Antibody Fv variants against a Methanobrevibacter caspase family protein

The target is a caspase family p20 domain-containing protein from Methanobrevibacter.

Target sequence: MTGTLSQKLSKGEDIMCETYLDKFKQEMEPAKKIYTEEIKKLAENYDFLGEMKIREEPDIDTQDYVYVFKNLNGTSEEVLDKTLKEMYIHMKAFSKANGINEFCRNAIISLDGDFDEYY

Starting Fv, numbered sequentially along each chain: VH: QVQLVQSGAEVKKPGASVKVSCKGSGYPFLNYSIHWVRQAPGQRLEWIGEIHVAKETARYNQKFKGRVTLTVDISASTAYMELSSLRSEDTAVYYCARFVREKRMIDIWGQGTLVTVSS VL: DVVMTQSPLSLPVTPGEPASISCRSSQSLRYNENLTYLNWYLQKPGQSPQLLIYGASNRFSGVPDRFSGSGSGTDFTLKISRVEAEDVGVYYCMQYLQGRSTFGQGTKVEIK

In silico complex, binder last:
Amino acid sequence: MTGTLSQKLSKGEDIMCETYLDKFKQEMEPAKKIYTEEIKKLAENYDFLGEMKIREEPDIDTQDYVYVFKNLNGTSEEVLDKTLKEMYIHMKAFSKANGINEFCRNAIISLDGDFDEYY
Amino acid sequence: QVQLVQSGAEVKKPGASVKVSCKGSGYPFLNYSIHWVRQAPGQRLEWIGEIHVAKETARYNQKFKGRVTLTVDISASTAYMELSSLRSEDTAVYYCARFVREKRMIDIWGQGTLVTVSS
Amino acid sequence: DVVMTQSPLSLPVTPGEPASISCRSSQSLRYNENLTYLNWYLQKPGQSPQLLIYGASNRFSGVPDRFSGSGSGTDFTLKISRVEAEDVGVYYCMQYLQGRSTFGQGTKVEIK
């Protein structure tokens, strides 16, 4: 019996009961807005990054927030790797300075994922 | 050109520790997790654990918890597995492997590192 | 932990004939209606493992169409429609459930 809380939610449980995942998402909403605004602004520094989507991926009692950017112009993997490292450095520092480290620990930046992937 | 290159073979005495390195190249290192898997001579593949590179958090097979430590050096695109209190039954080939989280699959394996534990 | 049980453990085959490998899990591997946490790997002699099938039935890029996966819940099958000499090696099923993985015992496919 290893079902996650998110798996239980997918089985049509009564929404009237607040779950650990729902509480987590509610607590993270203010930080999510702050983080999202900054990462969009940061991404403007890279002309090969296009549209951004946020993919929410439940984990045990928590949720990952995956910020997926469309890669324009077929940019090389080496440039993507360097860019990704730069973006993580910036967002970690920004998150520390703005008191949103807990959200940052659950935020993932993806430059190599399929932008239109069914997840 | 996507590859994981592991450090060379090790010969250790019982009670010692070993640290195996795994350098990723040709892809955005932070987009993926790294799994560690071992295979004793003539035996099945055995999962050791996973490190989520971007979060720098690890999950371990309970069999190895307390003896294994997984870490990363993000700037060097390198993951490490350290196994302590070695015994003769730890003699195995140790693999690192790239994990694609959105598809829940390992897609690229390192070449393996033979660790031999002998008196 | 989820226990993965493969059968058979040894599978001698004649080239050109079909082969079928079974994998059973102690728990359902279904994540949702579209996702199942079951993968198949081949380890050729002297090589690192390589991915064949992910999500129970999806062929990985570059894998020949003679390989197919099926099954759901706890029972899974890998089929090779016409075995070729290059298909020899040990086949493993692997599950990933909530950040923990286990492999089956392996099925050694060899030419008889």

All structures and binding outcomes here are computed predictions, not measurements.

The first variant combines heavy G26K and light Y31F. Heavy Gly26 grazes target Glu77, and light Tyr31 grazes target Pro58. The pair is predicted to be tolerated, without gain, so the start remains the baseline. The lysine also only brushes Glu77, forming no salt bridge despite its opposite charge, and the phenylalanine has no lasting contact.

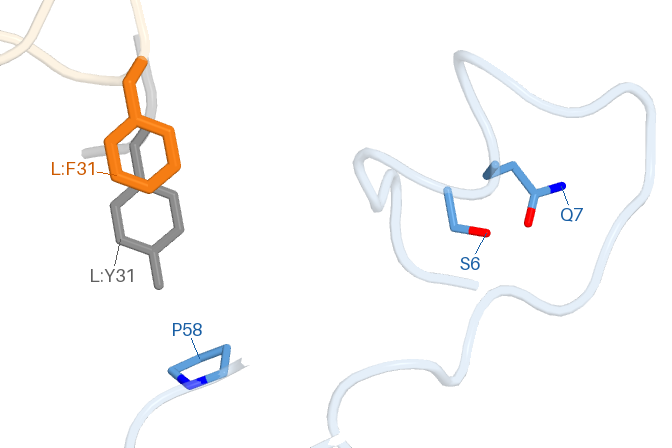
Light Y31F with target Ser6, Gln7 and Pro58, showing the old side chain in gray, the new in orange and the target in blue. The close-ups each come from a single predicted structure, whose polar contacts are dashed; the text goes by what most predictions agree on, which may be fewer bonds.

Next come heavy N31D and E102M. Heavy Asn31 rests against target Leu84, while heavy Glu102 skims target Arg55, Glu57 and Tyr119. Predicted binding is about the same, and neither is kept. The aspartate adds hydrogen bonds to target Ser110 and the backbone of Leu111 and Asp112, and the methionine lies against Arg55 and Glu57. Repulsion between the aspartate and Asp112 may offset these gains. Heavy Glu56 also loses its salt bridge to target Lys92.

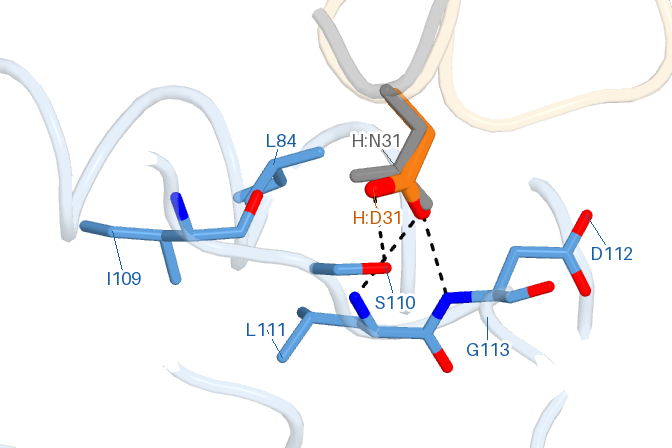
Heavy N31D with target Leu84, Ser110, Leu111 and Asp112.

Heavy Y32N and H52R replace a tyrosine hydrogen-bonded to target Asp112 and a histidine lying against target Ile108. This variant is expected to bind much like the baseline, which stays. Asn32 has no stable contact, while Arg52 forms salt bridges with target Asp59 and Asp64, so a loss and a gain may cancel.

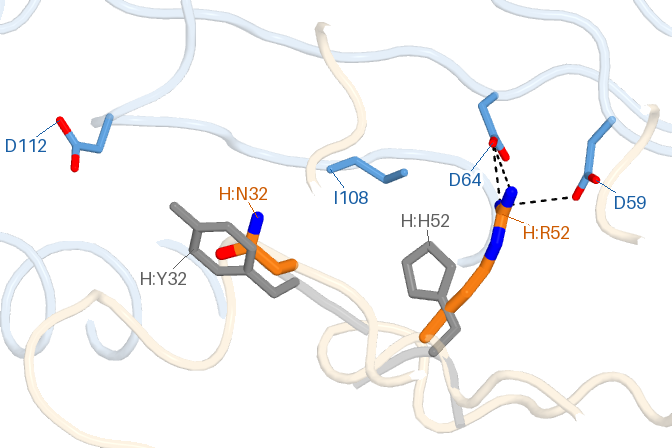
Heavy H52R and Y32N with target Asp59, Asp64, Ile108 and Asp112.

Light Y31L changes only the CDR-L1 tyrosine that grazes target Pro58. It is predicted to be tolerated, and is not carried forward. Leucine finds no steady partner, suggesting that this marginal contact matters little. The hydrogen bond from heavy Tyr32 to target Asp112 also disappears without evident cost.

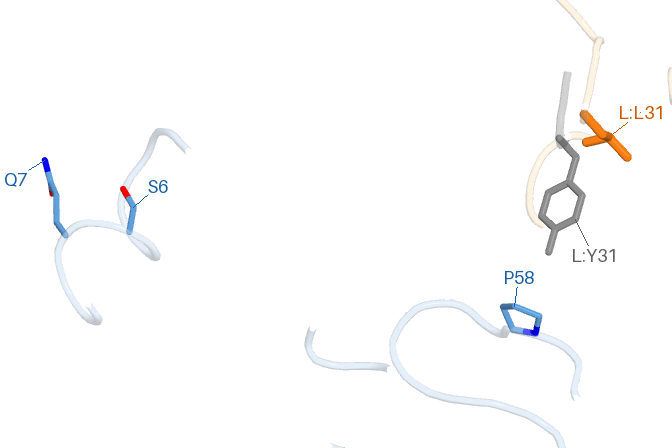
Light Y31L with target Ser6, Gln7 and Pro58.

Heavy G26R and K55S alter the glycine near target Glu77 and a CDR-H2 lysine salt-bridged to target Asp64. The variant is predicted to bind worse and is dropped. It cannot be placed reliably on the target, so its contacts are unknown. Losing the charge pair is a plausible cause, since a positive residue at heavy 26 is tolerated in the first variant.

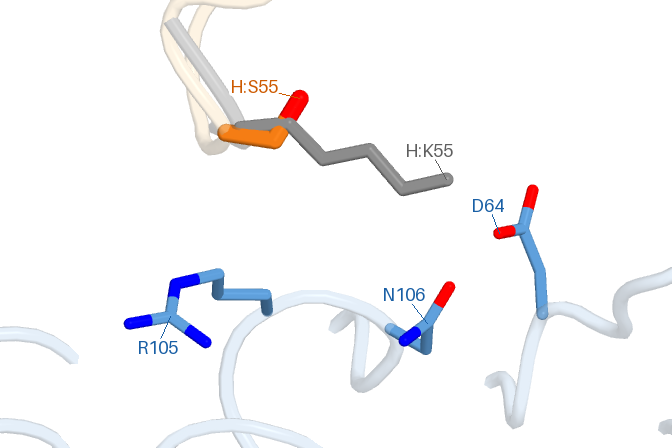
Heavy K55S laid onto the earlier design's pose, with target Asp64, Arg105 and Asn106.

Heavy Y27W enlarges a CDR-H1 residue in faint contact with the target's helical Glu77 and Asp81. The mutation is predicted to be damaging, and the baseline stands. With no dependable pose, contacts cannot explain why, though the bulkier ring may disturb the loop's shape.

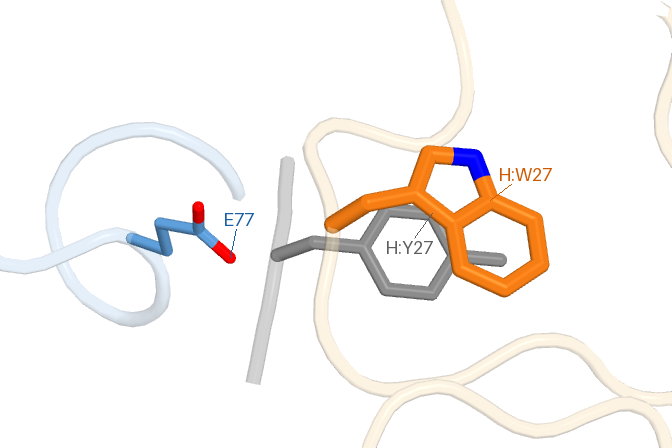
Heavy Y27W with target Glu77.

Light Q98N shortens a CDR-L3 glutamine that brushes target Ile60. Predicted binding hardly moves, so the glutamine stays. Asparagine makes no persistent contact, and the original touch probably contributes little.

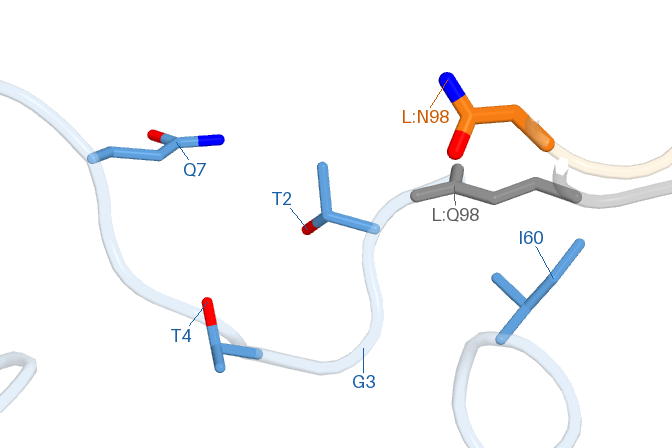
Light Q98N with target Thr4, Gln7 and Ile60.

Heavy N31Q lengthens the CDR-H1 asparagine resting on target Leu84. This variant is predicted to bind better and becomes the baseline. Gln31 sits against target Ser110 and Asp112, hydrogen-bonding to Ser110 and the backbone of Leu111. The extra methylene likely lets the amide reach this strand and the loop after it, without the charge that aspartate brings close to Asp112.

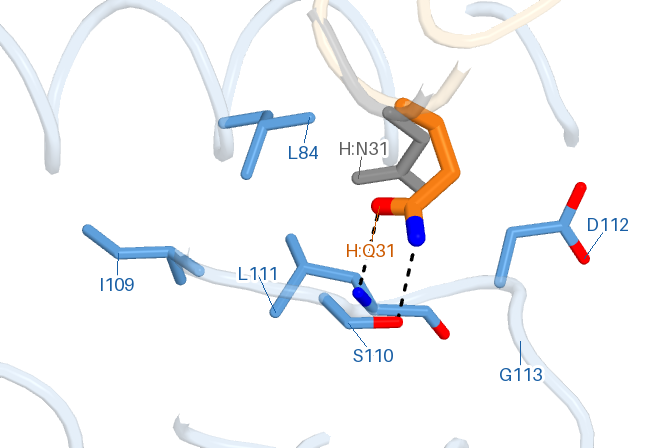
Heavy N31Q with target Leu84, Ser110, Leu111 and Asp112.

On that baseline come heavy Y27R, R59I and E102V. Tyr27 skims target Glu77 and Asp81, Arg59 pairs with target Asp59 and leans on Ile60, and Glu102 lies against target Tyr119. The result is expected to be a far weaker binder and is discarded. No trustworthy pose emerges. Losing the salt bridge or the tyrosine could each contribute, but the effects cannot be separated.

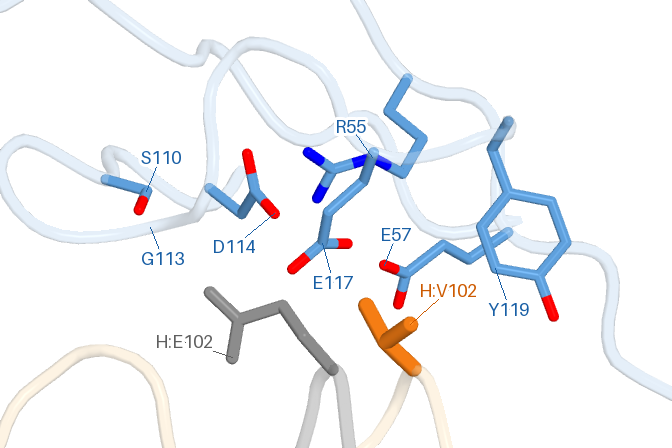
Heavy E102V with target Arg55, Glu57 and Tyr119.

Heavy Q31F and K103V replace the glutamine bonded to target Ser110 and Leu111 and a CDR-H3 lysine grazing target Asp114. Together they are predicted to be severely damaging, and neither is kept. The pose is uncertain, but a phenyl ring cannot supply the amide's hydrogen bonds. Removing a positive charge near an acidic loop may add to the cost.

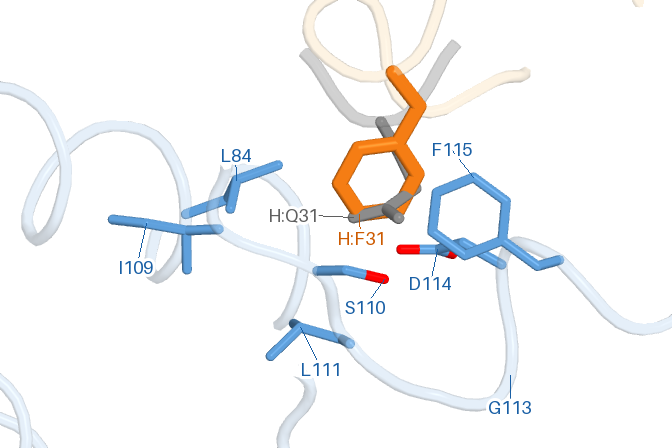
Heavy Q31F with target Leu84, Ser110 and Leu111.

Heavy F29Y and Y32G both fall in CDR-H1, where the Phe29 backbone hydrogen-bonds to target Asp81 and Tyr32 to target Asp112. The variant is predicted to bind worse, leaving the baseline unchanged. Tyr29 retains the backbone bond, while Gly32 loses touch with the target. Because the Asp112 bond is dispensable in earlier variants, glycine's flexibility may be the greater problem.

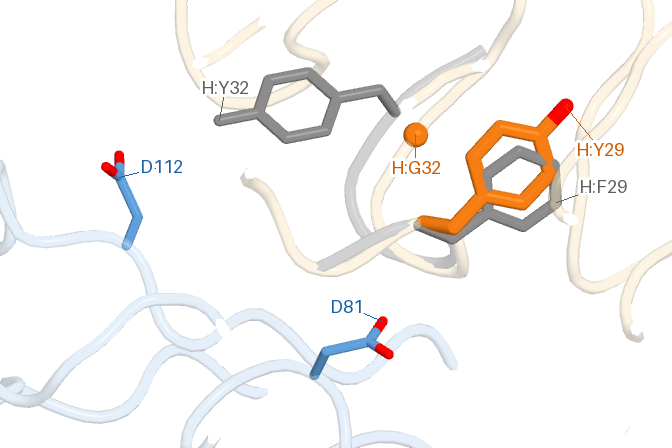
Heavy F29Y and Y32G with target Asp81 and Asp112.

Another variant pairs heavy F29Y with heavy S33N. Phe29 has its backbone bond to target Asp81, and Ser33 has no regular target contact. This one is expected to be a far stronger binder, and both mutations join N31Q in the baseline. Tyr29 keeps the same bond, Asn33 gains no partner, and light Leu35 loses contact with target Tyr118, so the contacts do not explain the gain. A better-supported CDR-H1 is possible, but neither mutation can be credited alone.

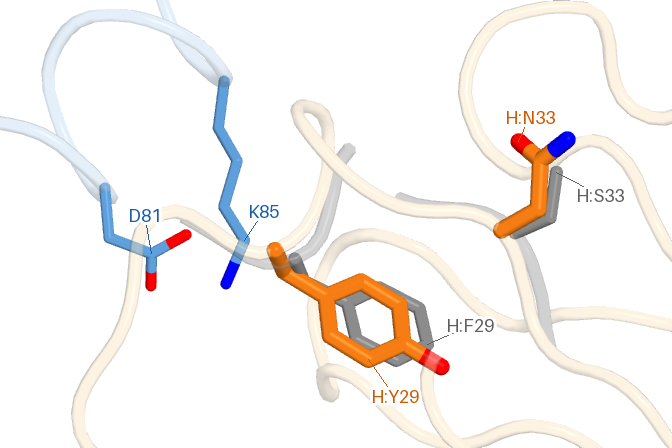
Heavy F29Y and S33N with target Asp81 and Lys85.

Heavy K55N comes next, with light N34I. Heavy Lys55 now forms salt bridges with target Asp59 and Asp64 and lies along Ile108, while light Asn34 has no steady contact. The pair is predicted to bind far worse and is dropped. The pose shifts, with heavy Asn55 bonding to the backbone of target Arg105 and light Ile34 remaining unengaged. Heavy Arg101 picks up target Asp64, and heavy Pro28 and Gln31 gain contacts with target Asp112, but heavy His52 leaves Ile108. The new contacts apparently cannot replace the lysine's hold on the acidic strands.

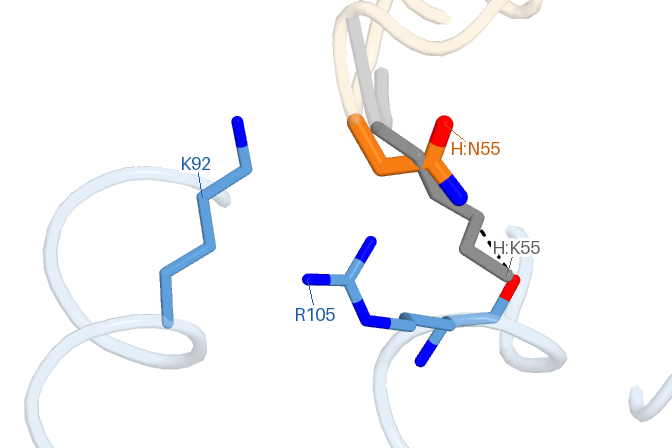
Heavy K55N with target Lys92 and Arg105, the old binder laid onto the new pose.

Heavy K55N is then combined with light Y31H and N34D. The lysine has the same partners, and neither light residue consistently touches the target in this baseline. A weaker binder is expected, so the baseline holds. In a shifted pose, heavy Asn55 rests on target Arg105, light His31 bonds to the backbone of target Asp59 and Ile60, and light Asp34 finds no partner. CDR-H1 gains contacts with target Leu84 and Asp112, while heavy His52 loses Ile108 and heavy Arg59 loses its Asp59 salt bridge. The missing lysine is again the likeliest cause.

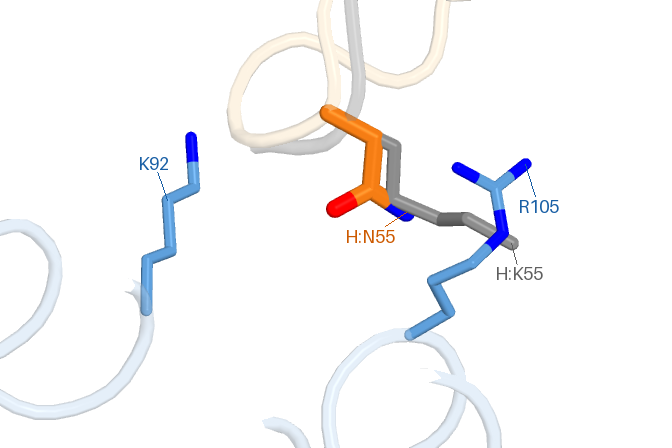
Heavy K55N beside target Lys92 and Arg105, with the old binder overlaid on the new pose.

Heavy R101M accompanies light Y37D and Q98N. Heavy Arg101 just reaches target Ile108, and the two light residues have no lasting contact. The combination is predicted to be damaging and is set aside. None of the new side chains engages the target, yet heavy Gln31 loses its bond to target Ser110 and heavy His52 comes off Ile108. This suggests an indirect effect on how the loops sit.

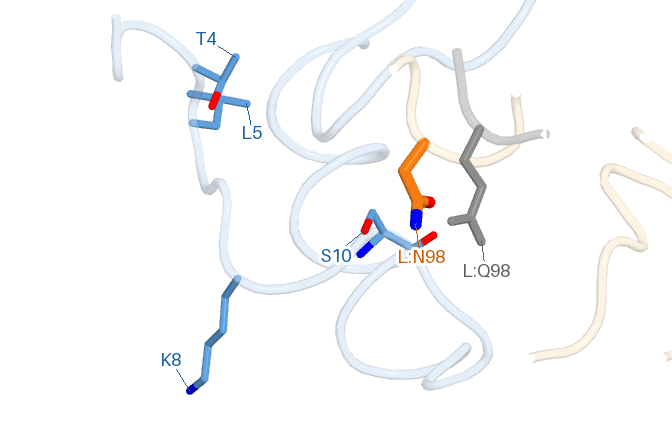
Light Q98N with target Thr4, Leu5, Lys8 and Ser10.

Heavy Y29F and Q31N restore two starting residues, alongside light Q98N. Heavy Tyr29 has the backbone bond to target Asp81, heavy Gln31 contacts target Leu84, Ser110 and Leu111, and light Gln98 has no regular partner. The variant is predicted to bind worse and is not kept. Phe29 retains its bond and Asn98 stays unengaged, but Asn31 only skims the target. The shorter amide's lost hydrogen bonds probably contribute, in line with the N31Q result.

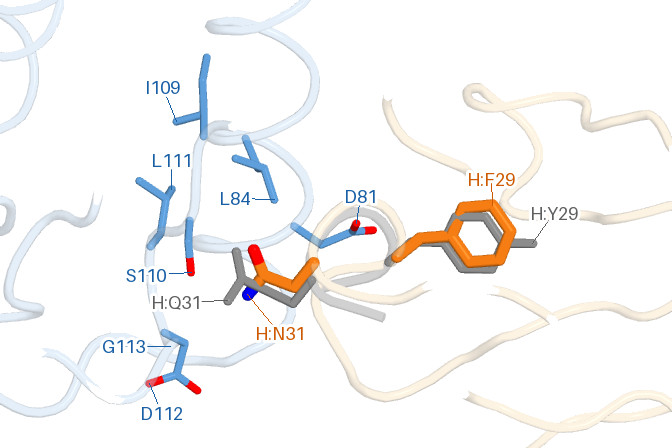
Heavy Q31N and Y29F with target Asp81, Leu84, Ser110 and Leu111.

Heavy G26P, V53T and E56D change the glycine grazing target Glu77, a valine without stable target contact, and the glutamate paired with target Lys92. The set is predicted to be advantageous and becomes the baseline. Pro26 still only grazes Glu77, Thr53 and Asp56 have no steady partners, and heavy His52 leaves target Ile108. These contacts do not account for the gain. Proline might stiffen CDR-H1, but no variant isolates it.

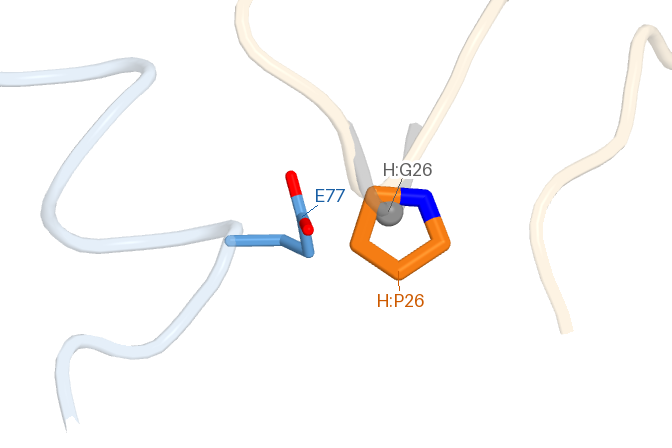
Heavy G26P with target Glu77.

The best design overall carries heavy G26P, F29Y, N31Q, S33N, V53T and E56D, with the light chain unchanged. It is predicted to bind far better than the start, with a confidently modelled interface.

Final sequences: VH: QVQLVQSGAEVKKPGASVKVSCKGSPYPYLQYNIHWVRQAPGQRLEWIGEIHTAKDTARYNQKFKGRVTLTVDISASTAYMELSSLRSEDTAVYYCARFVREKRMIDIWGQGTLVTVSS VL: DVVMTQSPLSLPVTPGEPASISCRSSQSLRYNENLTYLNWYLQKPGQSPQLLIYGASNRFSGVPDRFSGSGSGTDFTLKISRVEAEDVGVYYCMQYLQGRSTFGQGTKVEIK

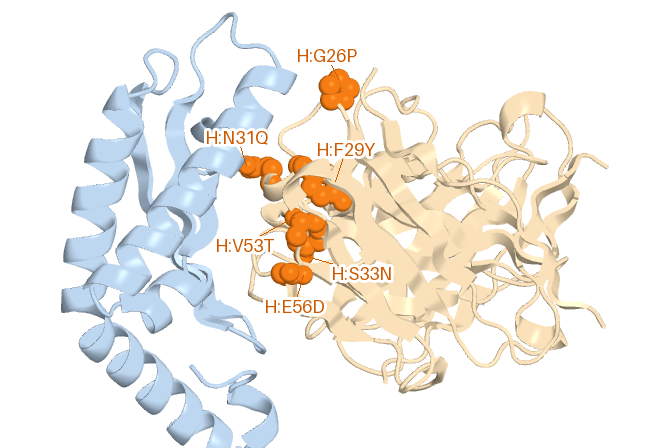
The final complex, with the target pale blue, the binder pale orange and side chains that differ from the start as orange spheres.

For this target, the predictions favor an interface led by the heavy chain. The target's helical surface takes nonpolar side chains: heavy Pro28 on Leu80, heavy Leu30 on Leu84, Lys85 and Tyr88, heavy Ala54 on Tyr88, and heavy Ile74 on Lys85. Hydrogen bonds from the heavy Tyr29 backbone to target Asp81 and from heavy Ser77 to target Lys85 accompany that packing. The clearest single preference is glutamine at heavy 31, a neutral amide long enough to reach target Ser110 and Leu111.

The target's acidic residues suit positive partners. In the final model, heavy Lys55, Arg59, Lys103 and Arg104 pair with target Asp64, Asp61, Glu117 and Asp59, respectively. Light Tyr31 and Gln98 contact target Pro58 and Ile60, although both tolerate substitution in the starting design.

The predictions also favor heavy Tyr29 with Asn33, and heavy Pro26 with Thr53 and Asp56, each as a group. They argue against tryptophan at heavy 27 and, on the evidence of combined mutations, against removing heavy Lys55 or placing arginine at heavy 27, phenylalanine at heavy 31 or glycine at heavy 32.